Q: A tryptophan sits on a strand in the middle of this binding site. What protein is it part of, and what faces it?

A: The target is a DUF5655 domain-containing protein from Methanomassiliicoccales, and a 64-residue helical minibinder lies across its strands. All structures and binding effects here are predicted by models, not observed in experiments.

Q: These are the sequences.

Target: MITAKDLFAGDELAGRTFRALMDKVRSIYPDTDFEVVRELVVFSTIDRPFLWVWAPARGNTTYGDCPLVISFGLCYKVPPCRYTRIVQSSDDRWIYHIGIPGPDGICDTLLTMISKAYEDKSEDCD

Starting binder: MDRIIEILRKLALEKDSDSIVVVLYILLEMFGLDPKGYEDEFENASPEELKKIIEKLIKEKRKQ

Here is the predicted structure of the unmutated complex.
């Protein structure tokens, strides 16, 4: 089994960025679990994944030298910004890939989007 | 190999279909593949078809 530490071994910035992300998400959502599945870190609430974390290739045209990318789905679209790719997967669903440039790149706007992704999975009772 | 089977098992029966689609788009992004032209296929694919696509993408990544 590969841990998140093993996945980001040799990349101090990726490790620090992941810890900052994990700490912020868990401080808001203490019931969040995560696991490493191959090259992905998957954050879940009650068996429902809501946030995926992975490392892009260096020099990627979209993500530049960001150590991490997070991915999640939302039911609404916002204008793209730096390090962002948005792909519509269906009429009412958009998949976001957002590069995080470092530990300080986890801003309130990003946390709001993560919160909405969490809510979509935790409130799917219908 | 065992990890591929583990991924498919977790995606197929323990995860919702939305999560399977998100993982597919992540794999396309990681491999530098353009999802344009695949959207209808993914939207209309059965869970079994999605699993096959995931398996192929993971196999292609390991060849590199």
């Amino acid at each position: 089994m590969i841990t998140a530490k093993d996945l980001f071994a040799g990349d101090e910035l990726a490790g620090r960025t992941f810890r900052a992300l994990m700490d912020k998400v868990r401080s808001i959502y203490p019931d969040t679990d995560f696991e490493v599945v191959r090259e992905l870190v998957v954050f879940s609430t009650i068996d429902r994944p809501f946030l995926w974390v992975w490392a892009p290739a260096r020099g990627n045209t979209t993500y530049g030298d960001c150590p991490l990318v997070i991915s999640f789905g939302l039911c609404y679209k916002v204008p793209p910004c730096r390090y962002t790719r948005i792909v519509q997967s269906s009429d009412d669903r958009w998949i976001y890939h957002i590069g995080i440039p470092g530990p300080d790149g986890i801003c309130d706007t990003l946390l709001t989007m993560i919160s909405k992704a969490y809510e979509d999975k935790s409130e799917d009772c219908d | 190999m065992d990890r591929i089977i583990e991924i498919l098992r977790k995606l197929a029966l323990e995860k919702d279909s939305d999560s399977i689609v998100v993982v597919l788009y992540i794999l396309l992004e990681m491999f530098g593949l353009d999802p344009k032209g695949y959207e209808d296929e993914f939207e209309n694919a059965s869970p079994e078809e999605l699993k096959k696509i995931i398996e192929k993408l993971i196999k292609e990544k390991r060849k590199q």

What does E39L, in the binder's third helix, do?

A: It is predicted to be deleterious. The glutamate only grazes target Q88 and S89. Leucine reaches target V87, but the binder shifts, losing its K10 salt bridge to target E35 and its V23 contact with target W52. The starting design remains the parent.

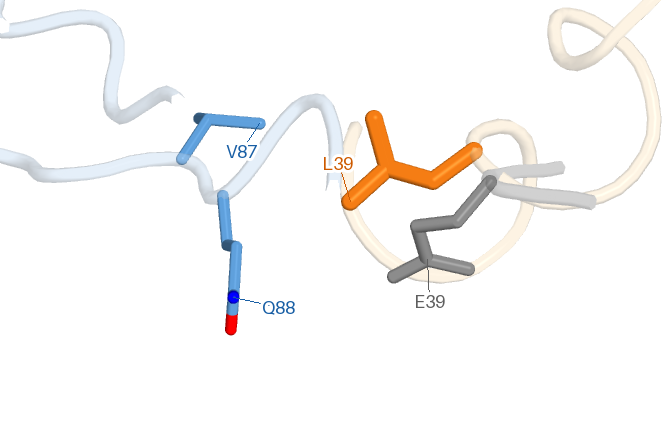
E39L beside target V87 and Q88, with the old side chain gray, the new one orange and target residues blue. The close-ups each come from a single predicted structure, whose polar contacts are dashed; the text goes by what most predictions agree on, which may be fewer bonds.

Q: And E14I, in the first helix?

A: The prediction is neutral. Neither side chain makes lasting contact with the target, so the added hydrophobic surface has no apparent partner. The parent is unchanged.

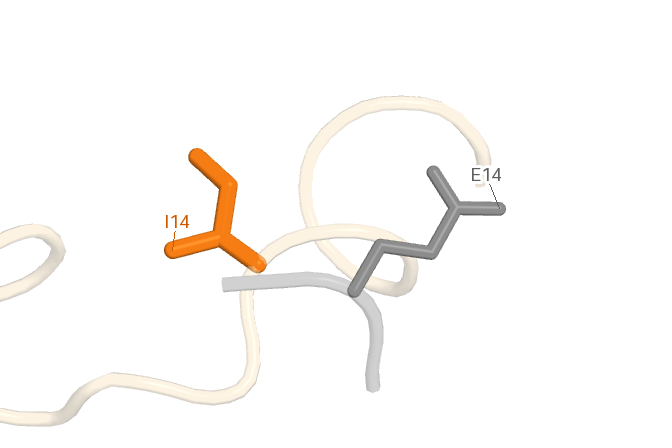
E14I, with no target residue near enough to draw.

Q: What about V23F, in the second helix?

A: Predicted affinity rises, and this variant becomes the parent. Valine rests against target W52, while phenylalanine lightly touches both L40 and W52. A larger ring may suit this hydrophobic patch, but the binder also repositions and its first helix makes new contacts, so the gain may not be local.

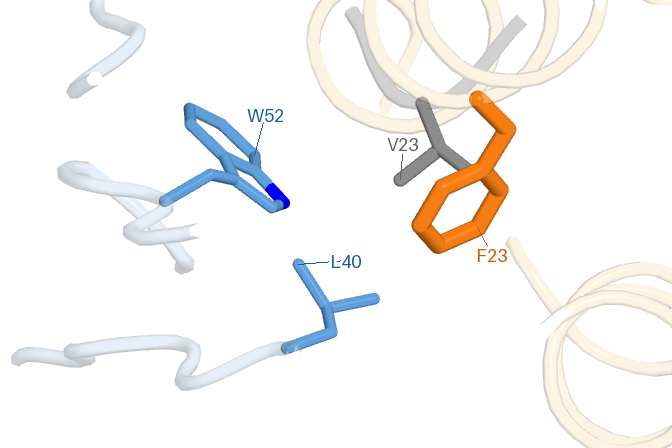
V23F with target L40 and W52.

Q: How does R62D, in the fourth helix, fare?

A: It comes out ahead in the prediction and is carried forward. The arginine has no steady partner, whereas aspartate forms a salt bridge with target R38, so charge complementarity is a likely reason. The pose adjusts too, pairing binder R3 with target E35.

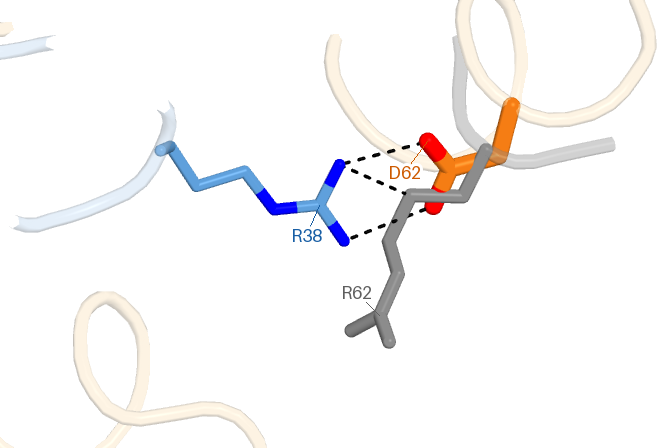
R62D with target R38, the old binder overlaid on the new pose.

Q: What happens with Y25F and E43R together?

A: The pair scores below the parent and is dropped. Phenylalanine keeps the tyrosine's contacts with target V87 and I95 and adds S89. In the third helix, arginine removes a like-charge approach to target D91 but only skims S89 and S90. These contacts don't explain the loss.

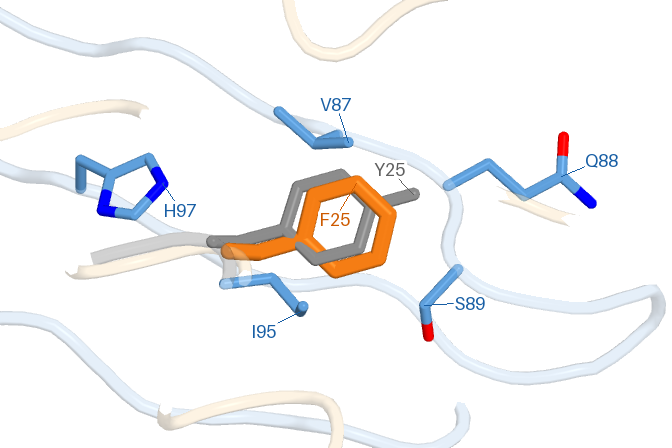
Y25F with target V87, Q88, S89, I95 and H97.

Q: And I26T, in the second helix?

A: Predicted affinity decreases. Isoleucine lies against target L40, W52, W54 and S71, and threonine no longer reaches W54. A smaller, more polar side chain probably fills this largely hydrophobic spot less well, so isoleucine stays.

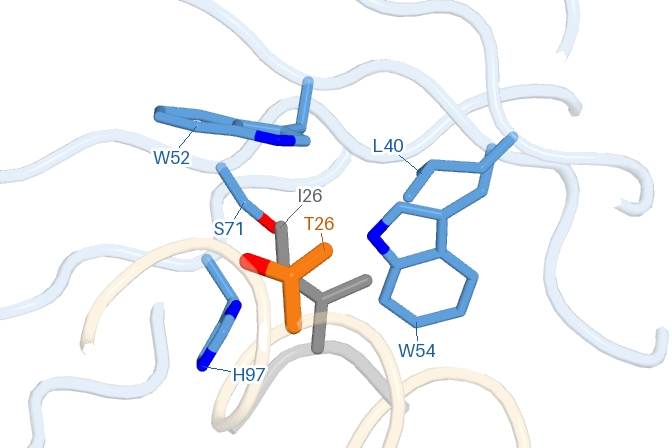
I26T among target L40, W52, W54, S71 and H97.

Q: What about I4V, in the first helix?

A: This mutation is predicted to be deleterious and is left behind. Both residues touch target V37 and R38, but binder D2 loses its salt bridge to R38 and binder F23 loses target V42 and W52. The shorter side chain may seat the helix differently.

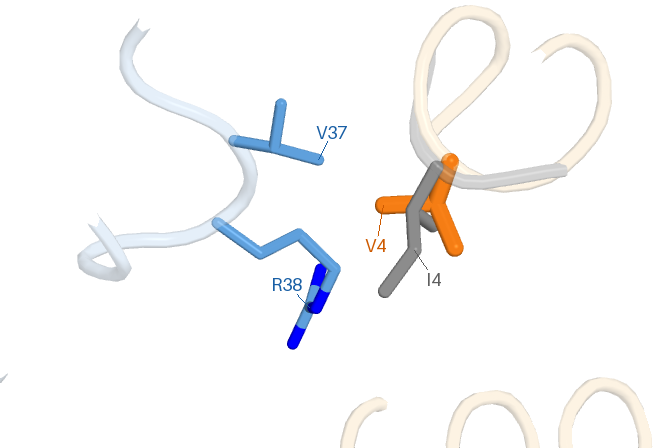
I4V with target V37 and R38.

Q: How do L11A and S19V do as a pair?

A: They come out about level in the prediction, and the parent stands. Alanine gives up the leucine's contact with target P49. Valine trades the serine's hydrogen bond to target K121 for contact with P49 and W52. Losses and gains may offset each other.

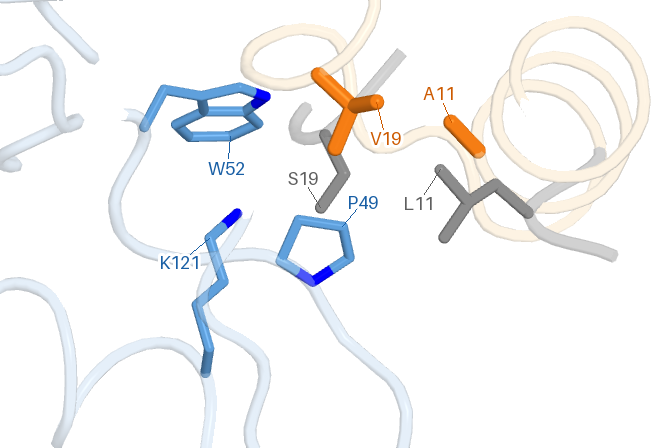
S19V and L11A with target P49, W52 and K121.

Q: And D2N, near the binder's N terminus?

A: Predicted affinity falls, so aspartate stays. It forms a salt bridge with target R38, while the similarly sized but uncharged asparagine finds no stable contact. That suggests the charge itself matters.

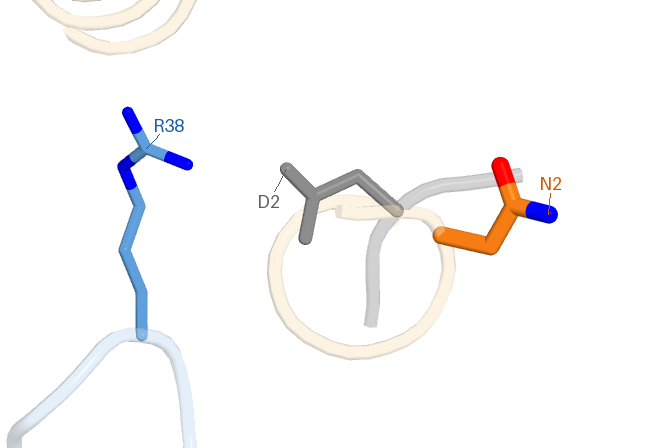
D2N with target R38.

Q: What does F23Y do?

A: It scores far below the parent. In this parent, phenylalanine nestles against target L40, V42 and W52, but tyrosine retains only L40, and the salt bridges of binder D2 and R3 disappear. The hydroxyl is probably hard to accommodate in so nonpolar a patch. Phenylalanine stays.

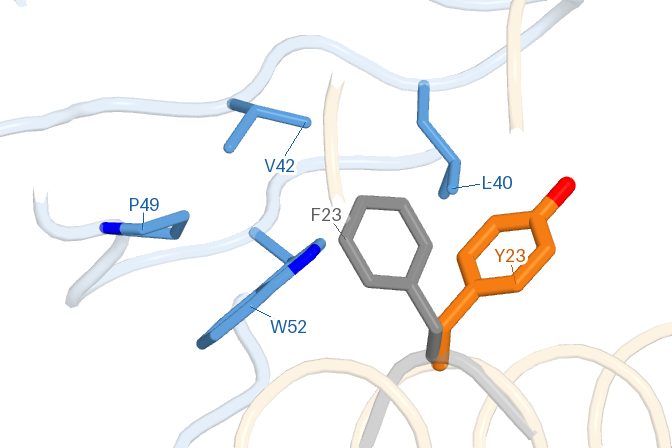
F23Y with target L40, V42, P49 and W52.

Q: And I7N, in the first helix?

A: Predicted affinity falls sharply, and the variant is discarded. Asparagine still touches target V37, as isoleucine does, but the binder moves and its D2 and R3 salt bridges break. A polar amide is likely a poor partner for that valine.

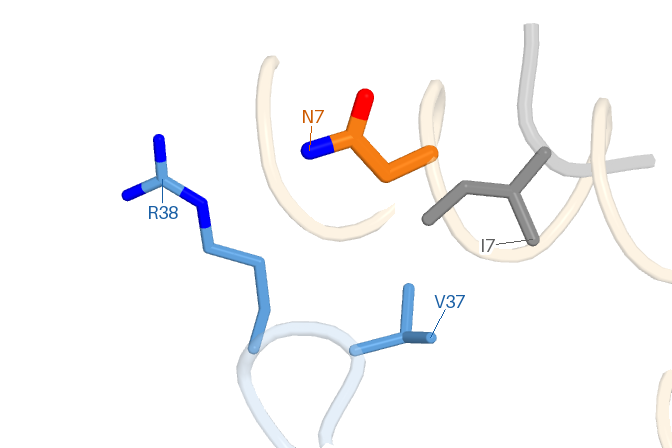
I7N with target V37 and R38, the old binder overlaid on the new pose.

Q: What about D18W with M30F, both in the second helix?

A: Together they are predicted to be strongly deleterious and are not kept. Tryptophan exchanges the aspartate's salt bridge to target R93 for contact with G73, R93, I95 and S122. Phenylalanine touches target E39 and W54, as methionine does. The added bulk may drive the accompanying shift in pose, though neither mutation is isolated.

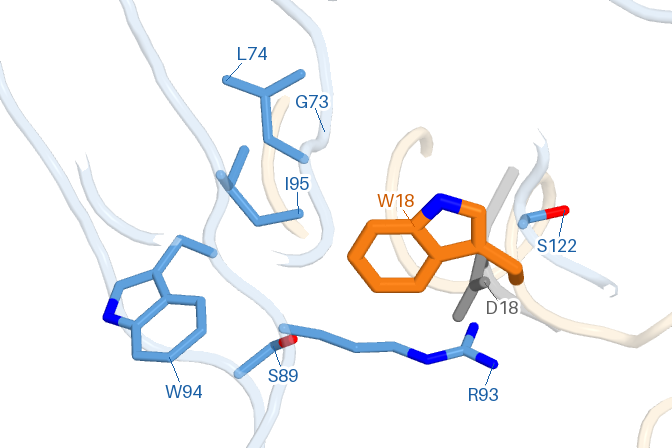
D18W with target residues including G73, R93, I95 and S122.

Q: And I4L with D18K?

A: Predicted affinity increases, making this variant the parent. Leucine preserves the contacts with target V37 and R38. Lysine gives up the salt bridge to target R93 but still lies along it, hydrogen-bonds to the S122 backbone and forms a salt bridge with D126. Those bonds are a plausible source of the gain, but leucine may contribute too.

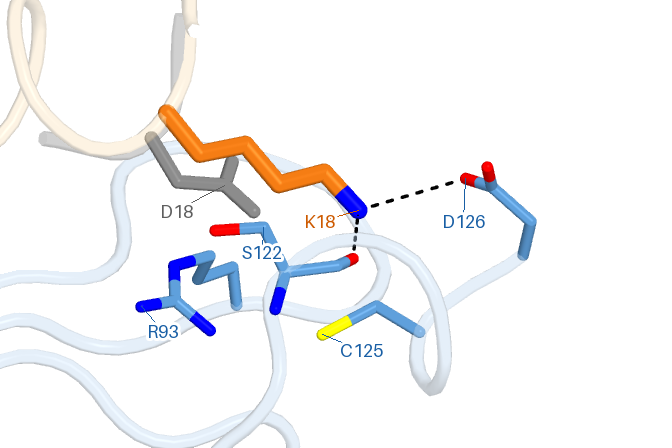
D18K with target R93, S122, C125 and D126.

Q: How does R3P, early in the first helix, fare?

A: It comes out far behind in the prediction, so arginine stays. Proline loses the arginine's salt bridge to target E35 and makes no steady contact. Binder D2 and K10 lose their salt bridges as well, perhaps because proline's rigid backbone disturbs the helix's placement.

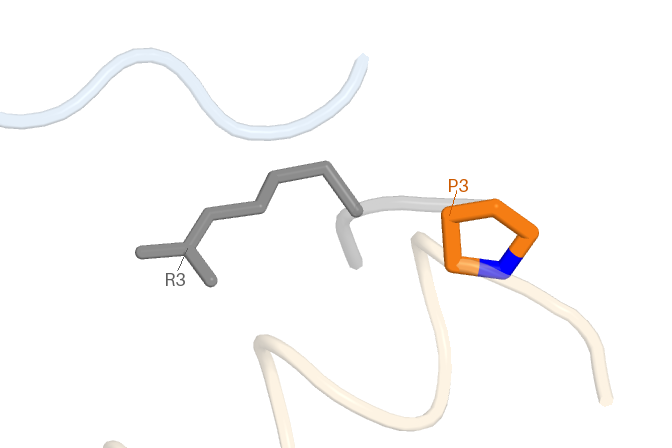
R3P, with the old binder overlaid on the new pose and no target residue near enough to draw.

Q: What about K10R with K61H?

A: Predicted affinity is about unchanged, and the parent is retained. Lysine at position 10 forms a salt bridge with target D47, which arginine merely brushes. Position 61, in the fourth helix, stays clear of the target either way. That bridge may therefore be dispensable.

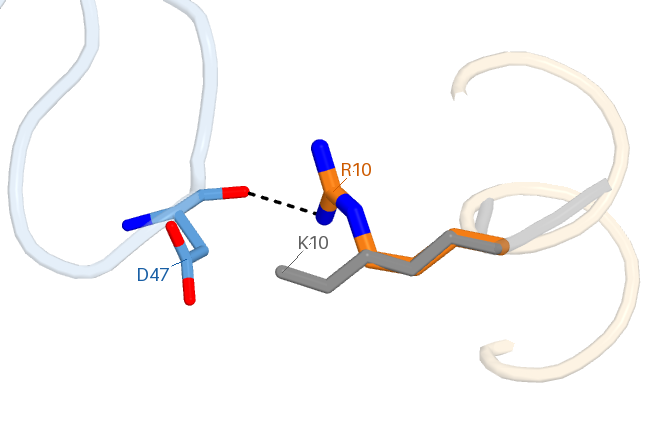
K10R with target D47.

Q: And I26K?

A: Predicted affinity decreases steeply, and isoleucine again stays. It contacts target L40, W52 and S71, whereas lysine meets W52 and I95 with the binder in a different pose. As with threonine, polarity seems ill suited here, and burying a charge is generally costly.

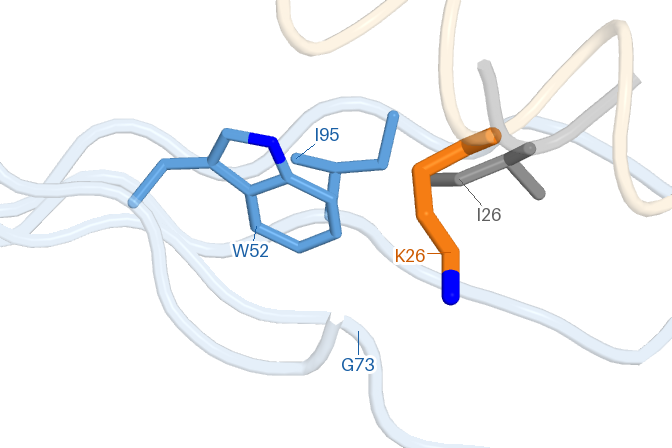
I26K with target W52, G73 and I95, the old binder overlaid on the new pose.

Q: What do L4F and Y25F do together?

A: The variant scores far below the parent and is set aside. At position 4, phenylalanine keeps target V37 but loses R38, and binder D2 loses its bridge to R38. Position 25 still touches target V87, S89 and I95. The ring at 4 may be too bulky, but Y25F appears in both this and an earlier losing pair, so the missing hydroxyl could also matter.

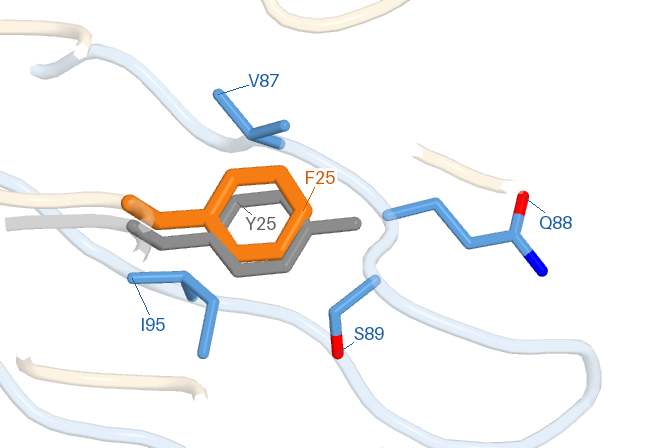
Y25F with target V87, Q88, S89 and I95.

Q: And R3P with F23M?

A: The pair is predicted to be strongly deleterious and is not adopted. Proline again forfeits the bridge to target E35, and methionine keeps target W52 but loses L40 and V42. Because R3P alone causes a large predicted loss, the methionine's own effect is unclear.

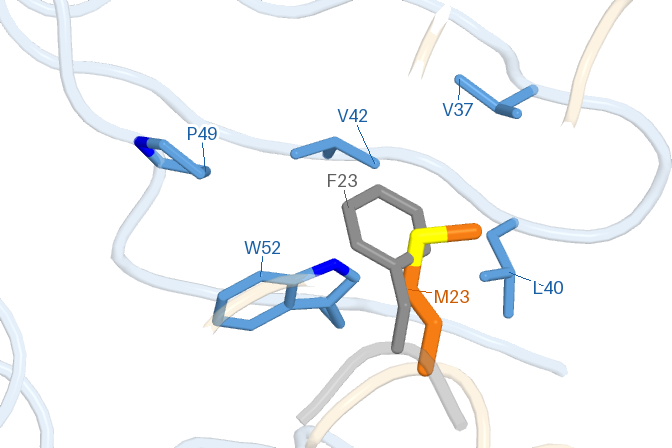
F23M with target V37, L40, V42, P49 and W52.

Q: Which design is best overall?

A: The one carrying I4L, D18K, V23F and R62D. It scores far above the start, and its interface is predicted with confidence.

Final binder: MDRLIEILRKLALEKDSKSIVVFLYILLEMFGLDPKGYEDEFENASPEELKKIIEKLIKEKDKQ

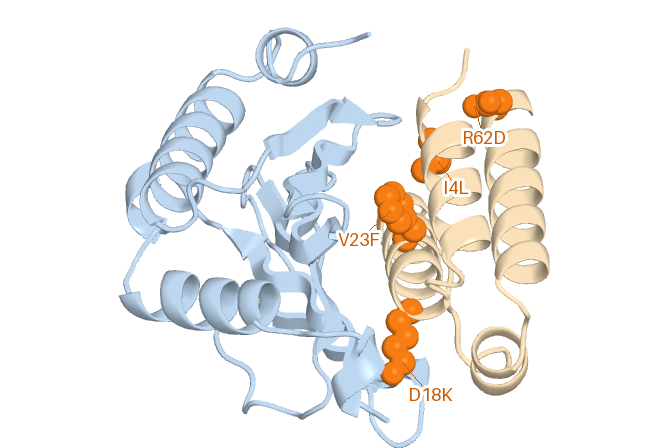
The final complex, with the target pale blue, the binder pale orange and the side chains that differ from the start as orange spheres.

Q: What does this target want from a binder?

A: The predictions favor a hydrophobic center, with binder F23 and I26 against the target's L40 and W52 patch, flanked by binder V22 and Y25. At target V37 they favor medium-sized aliphatic side chains, such as binder L4 and I7.

Around the edge they favor complementary charges: binder D2 and D62 for target R38, binder R3 for target E35 and, less certainly, binder K18 for target D126. Binder E29 also pairs with target R85, though no variant tests it.

They disfavor polar side chains at binder positions 7 and 26, tyrosine at 23, proline at 3, valine at 4 and loss of the charge at 2. Extra aromatic bulk at 4, 18 or 30 is also suspect, although that evidence comes only from paired mutations.